The starting design was a 65-residue helical minibinder that sat with its first and third helices against a CheY-like chemotaxis protein from Rhodobacterales. All structures and effects on binding described here were computed, not measured, and may be mistaken.

Target sequence: MTLNRVMTVDDDRFDQLAYRRILKKTNAKIDLLPFQYATEALEYLKSPTRRPVDVILLDINMPRMDGFEFLEAAKTELENQIVIMVTTSMDPQDRSRAETFAPVRGYFSKPLTTDDISVIDRLVAQQ

Starting design: MSEEEKEARSILYELLEKYKDNPELKAIGEIAYENFKKAKNADEMESVVVDFIEAIYIYQKLQRQ

Binder helix 1 lay against R13, F14 and L17 on a helix of the target. Binder helix 3 took a longer path, with acidic residues by the target's R20 and R21, hydrophobic residues over its F14, L17 and A18, and a far end that reached its D15, T88, M90 and the stretch from S109 to P111. Each candidate was compared with the parent sequence, meaning the best design at that point.

The first candidate carried R64P, near the end of binder helix 3, where the arginine rested on the target's M90. Predicted binding was essentially unchanged, and the parent sequence stayed. Proline made no lasting target contact, which suggested that the M90 contact mattered little and that a helix-breaking residue was tolerable so near the terminus.

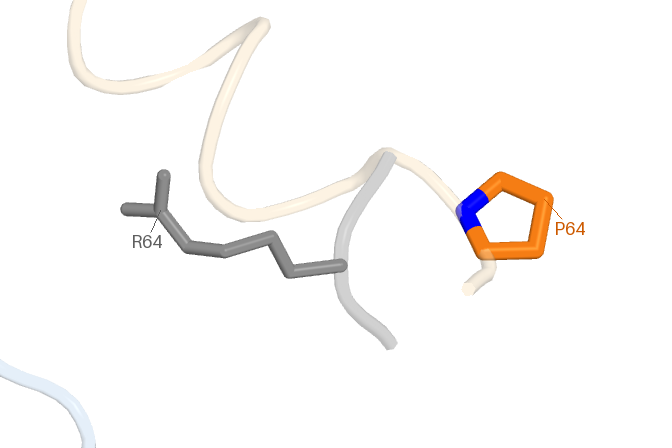
R64P is shown with the old binder laid onto the new pose, the old side chain gray and the new one orange; target residues, blue in the close-ups, were too distant to draw here. Each close-up shows one of several predicted models, with close polar atoms joined by dashes; the text follows the consensus of the predictions, so the two can differ.

I28A shortened a residue in binder helix 2 that had no stable contact with the target. The candidate underperformed in silico and was dropped. Alanine did not engage the target either, so the contacts did not explain the result. The isoleucine may have helped support the binder's own fold.

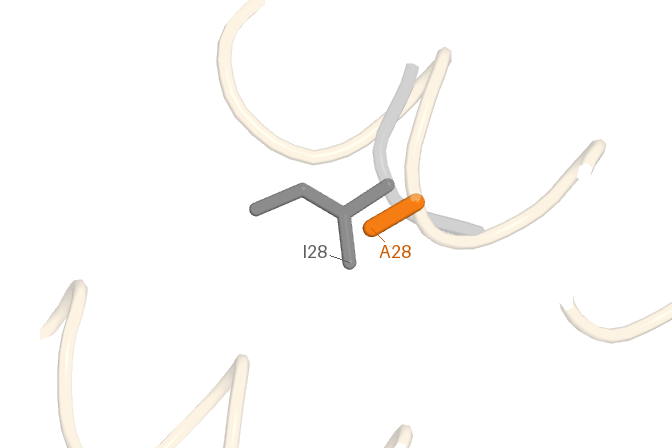
I28A is shown with no target residue near enough to draw.

Y57K replaced a helix 3 tyrosine that hydrogen-bonded to the target's D15 and lay against D15, T88, K110 and P111. This substitution was predicted to impair binding severely, and tyrosine was retained. The variant could not be placed reliably on the target, leaving its contacts unknown. A flexible lysine probably could not stand in for the flat ring, and its charge may have been unwelcome beside the target's K110.

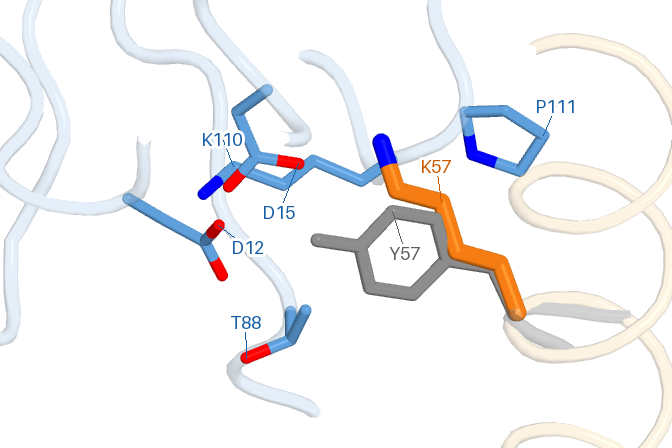
Y57K is shown laid onto the earlier design's pose, with target residues D12, D15, T88, K110 and P111.

One turn further along, K61V removed a lysine that hydrogen-bonded to the target's S109 and to the backbone of its K110. The result was a poorer predicted binder, which was set aside. Valine had no consistent contact with the target, presumably because its short, nonpolar side chain could neither span the gap nor donate a hydrogen bond.

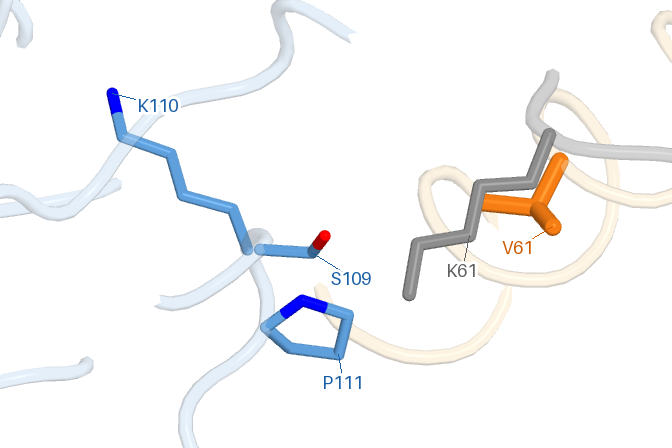
K61V is shown beside target residues S109, K110 and P111.

In E46G, the original helix 3 glutamate formed salt bridges with the target's R20 and R21 while packing against L17 and R21. The modelled interface deteriorated sharply, so the glutamate stayed. Glycine only grazed R21, and the binder's E7 switched its salt bridge from the target's R13 to R20. The loss of both charge pairing and packing was the likely cause, perhaps compounded by glycine's tendency to loosen a helix.

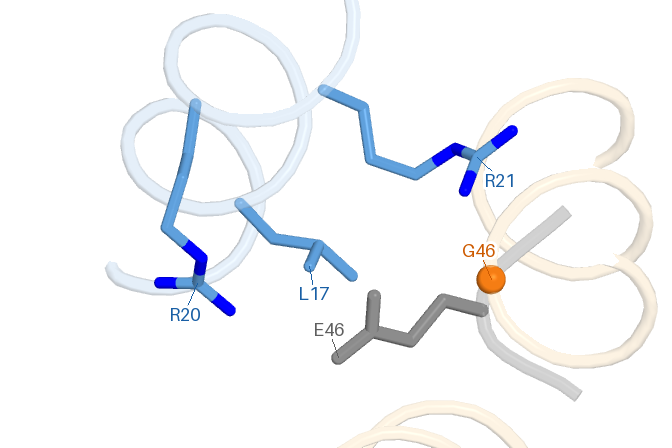
E46G is shown with target residues L17, R20 and R21.

V50Y put a large aromatic residue where a helix 3 valine nestled against the target's L17, A18 and R21. This candidate was expected to be a weaker binder and was not kept. Tyrosine still met A18 and R21 but not L17. Elsewhere, the binder's E46, E54 and Y57 lost their packing on the target's L17, P111 and T88, respectively. The ring seemed too bulky for the site, disturbing how the whole helix was seated.

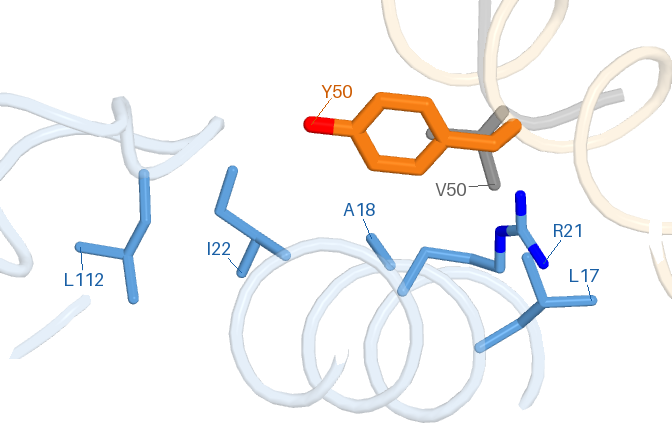
V50Y is shown among target residues L17, A18, R21, I22 and L112.

Y57H changed the binder tyrosine that hydrogen-bonded to the target's D15 and packed against D15, T88, K110 and P111. The modelled interface improved, and this candidate became the parent sequence. Histidine kept the D15 hydrogen bond and the packing on K110 and P111, while giving up the packing on D15 and T88. Taken with the lysine result, this suggested that the site suited a ring able to hydrogen-bond. The smaller ring may have fitted more easily, though the contacts alone did not account for the gain.

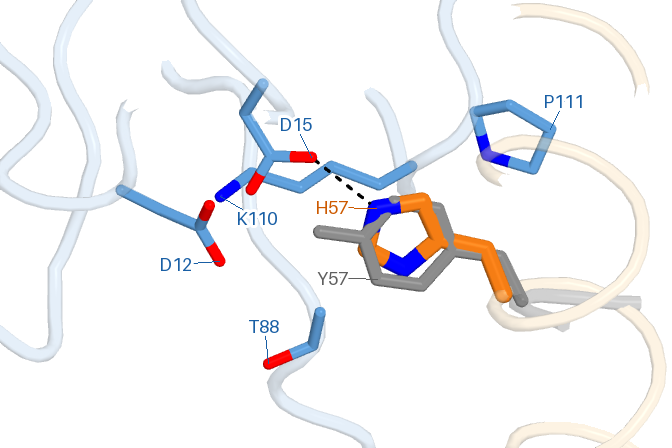
Y57H is shown with target residues D12, D15, T88, K110 and P111.

Next door, I58R replaced an isoleucine that leaned on the target's P111 in the new parent sequence. The two designs performed about equally in silico, and isoleucine remained. Arginine also lay against P111, probably using the nonpolar part of its side chain to do the same job.

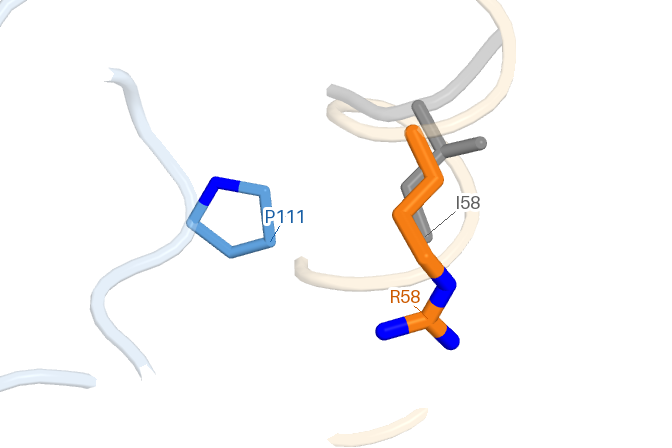
I58R is shown next to target residue P111.

On binder helix 1, I11M altered an isoleucine that packed against the target's R13, F14 and L17. The substitution was predicted to improve binding and joined Y57H in the parent sequence. Methionine touched the same residues, so no new partner explained the gain. Its longer, unbranched side chain may have adapted better to that surface.

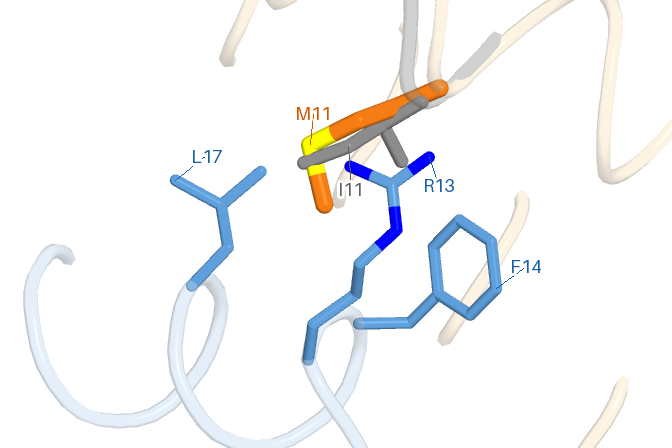
I11M is shown against target residues R13, F14 and L17.

I58R was then tried with M11 in place, the binder's isoleucine still resting on the target's P111. Predicted binding hardly moved, and the substitution was not adopted. Arginine again preserved the P111 contact, suggesting that either side chain could supply it in either background.

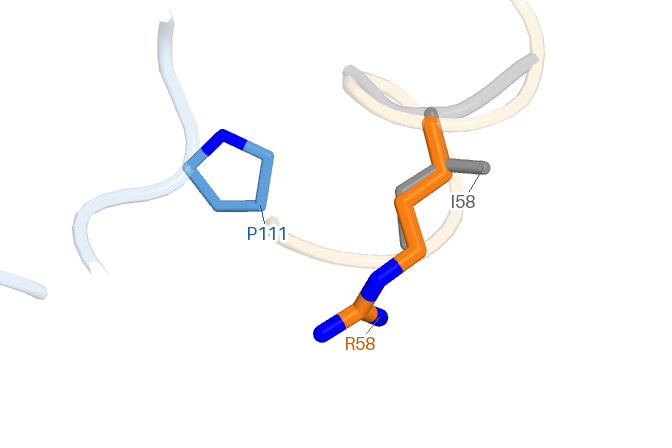
I58R is shown in the M11 background with target residue P111.

E14T exchanged a helix 1 glutamate that formed a salt bridge with the target's R13 and lay against its F14. The candidate was a comparable predicted binder, leaving the parent sequence as it was. Threonine hydrogen-bonded to R13 and kept the F14 packing, so a neutral polar partner appeared able to replace the charged one.

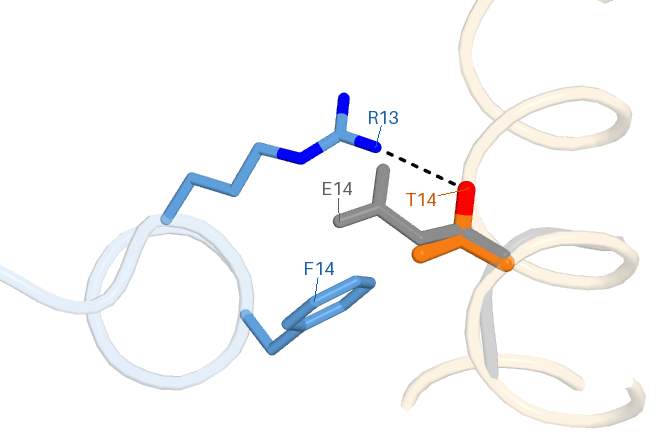
E14T is shown with target residues R13 and F14.

Q63M changed a glutamine late in binder helix 3 that had no persistent target contact. The modelled interface was neither better nor worse, and glutamine was kept. Methionine found no partner either, consistent with a position outside the binding surface.

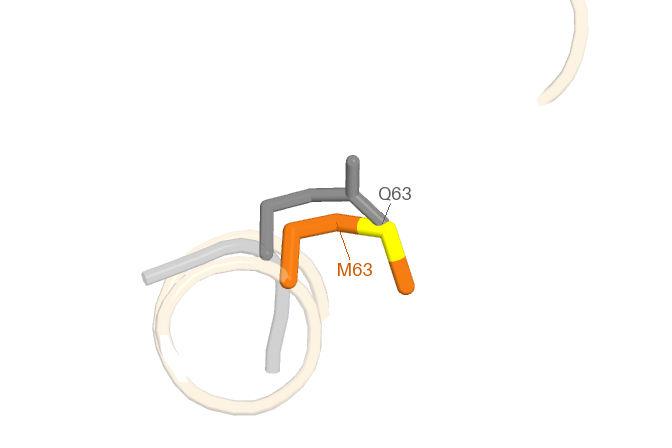
Q63M is shown without target residues, as none was close enough to draw.

M11D introduced an acid where the binder's methionine covered the target's R13, F14 and L17. The candidate roughly matched the parent sequence in silico and did not replace it. Aspartate formed a salt bridge with R13 and packed on F14, but no longer reached L17. The binder also lost the salt bridge from E7 to the target's R13, along with the packing of E46 on R21 and V49 on L17. The new charge pair plausibly offset those losses.

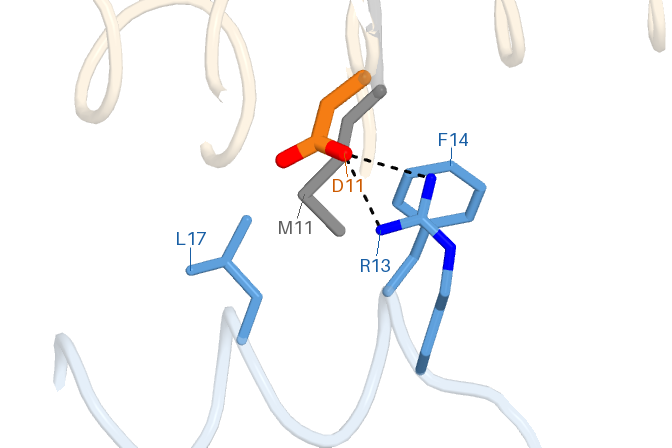
M11D is shown beside target residues R13, F14 and L17.

E14R reversed the charge of the binder glutamate that paired with the target's R13 and touched its F14. A much weaker binder was expected from this change, and it was discarded. Arginine still packed on F14 but brought a positive charge close to R13. Since neutral threonine had been tolerated, repulsion was a likelier cause than the missing salt bridge alone.

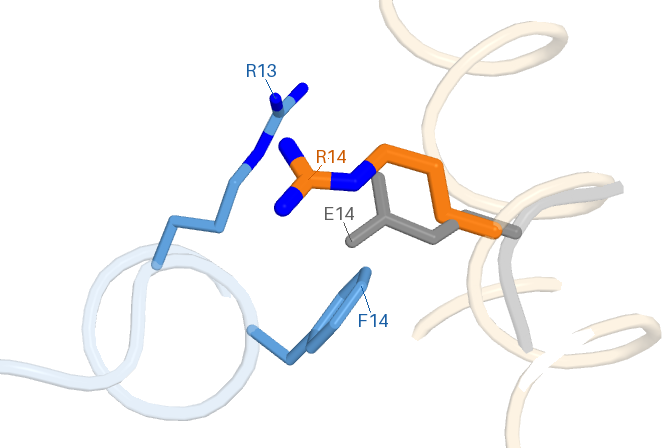
E14R is shown with target residues R13 and F14.

Q65S altered the binder's terminal residue, which only brushed the target's M90. There was no appreciable effect on predicted binding, and the parent sequence stood. Serine made no regular contact with the target, so that glancing touch was apparently dispensable.

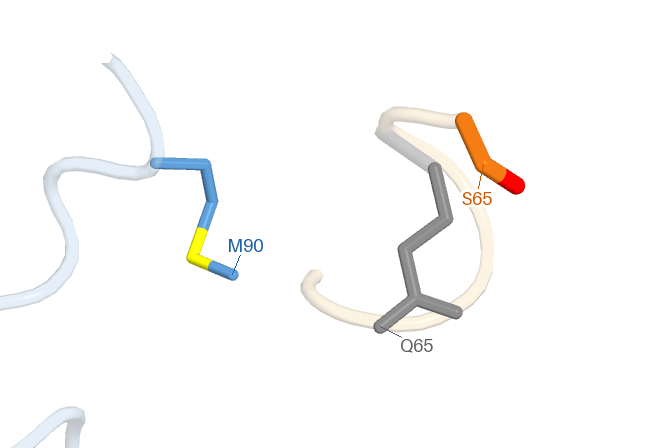
Q65S is shown near target residue M90.

E46D shortened, by one methylene group, the binder glutamate that bridged to the target's R20 and R21 and packed on L17 and R21. The candidate underperformed by a wide margin in silico and was not carried forward. Aspartate held the R20 salt bridge and still lay against R21, but lost the R21 salt bridge and the L17 packing. Together with the glycine result, this implied that the position needed glutamate's reach as well as its charge.

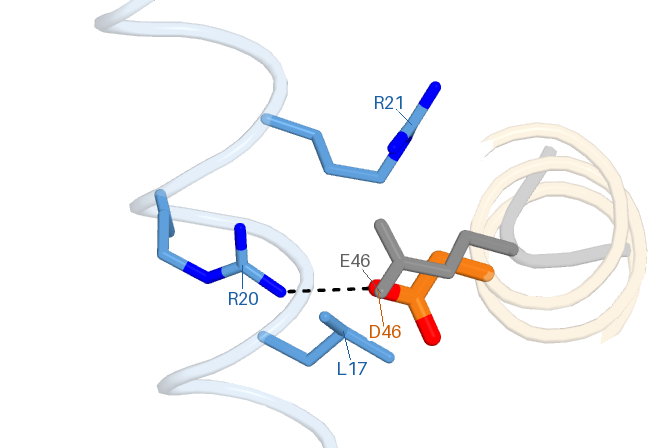
E46D is shown with target residues L17, R20 and R21.

M11G removed the binder side chain that lay across the target's R13, F14 and L17. The modelled interface deteriorated, and methionine stayed. Glycine only skimmed R13 and F14, while the binder's E7 lost its salt bridge to R13 and its V49 lost contact with L17. Aspartate had suffered those same losses elsewhere, but glycine offered no salt bridge in return, which may explain the difference. It may also have made helix 1 less stable.

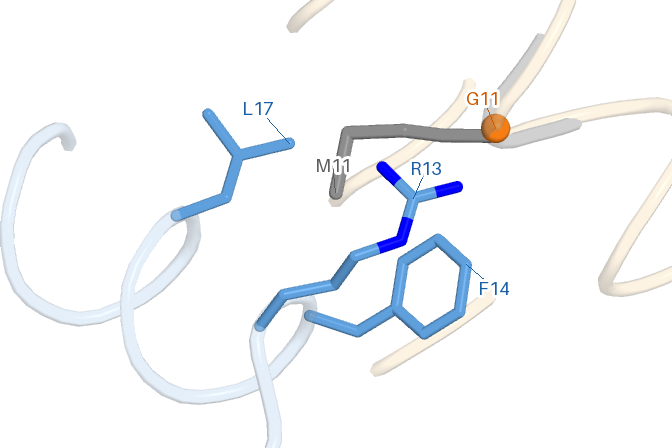
M11G is shown against target residues R13, F14 and L17.

R64A trimmed the helix 3 arginine that rested on the target's M90. The candidate was an equivalent predicted binder and was not adopted. Alanine scarcely reached M90, agreeing with the proline result that this contact probably contributed little.

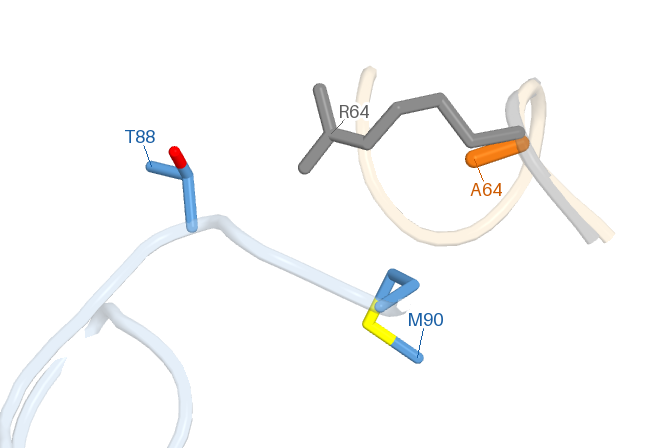
R64A is shown with target residues T88 and M90.

S10E replaced a helix 1 serine that had hydrogen-bonded to the target's R13 in the starting design but made only marginal contact with it in the parent sequence. Binding was predicted to stay about the same, and serine was retained. Glutamate formed no stable target contact, and the binder's E7 lost its salt bridge to R13. Simply adding an acid near that arginine seemed to bring no benefit.

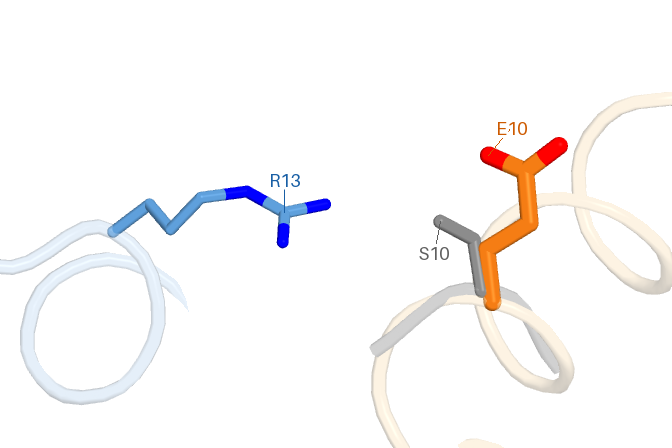
S10E is shown near target residue R13.

The best design overall was I11M+Y57H, a far better predicted binder than the starting design, with a confidently modelled interface.

Final design: MSEEEKEARSMLYELLEKYKDNPELKAIGEIAYENFKKAKNADEMESVVVDFIEAIHIYQKLQRQ

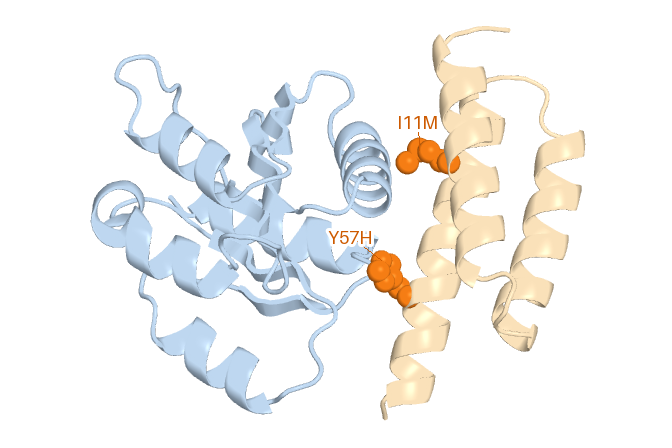
The whole final complex is shown with the target pale blue, the binder pale orange and the side chains of I11M+Y57H as orange spheres.

The predictions favored a binder that covered the target's F14, L17 and A18 with hydrophobic side chains and met the flanking arginines with acidic or polar ones. On helix 1, methionine was preferred to isoleucine or glycine at position 11, although aspartate did about as well, apparently by pairing with the target's R13. Position 14 accepted glutamate or threonine. On helix 3, the predictions favored full-length glutamate at 46, compact valine at 50, a hydrogen-bonding ring at 57, with histidine ahead of tyrosine, and lysine at 61 reaching the target's S109. The binder's L15, V49 and I53 completed the hydrophobic patch but were never varied, while positions 10, 58 and 63 to 65 tolerated the substitutions tried without gain. The predictions argued against positive charge at 14 or 57, a shorter residue at 46, a bulky ring at 50, a short nonpolar residue at 61, glycine at 11, and trimming I28, even though it lay away from the interface.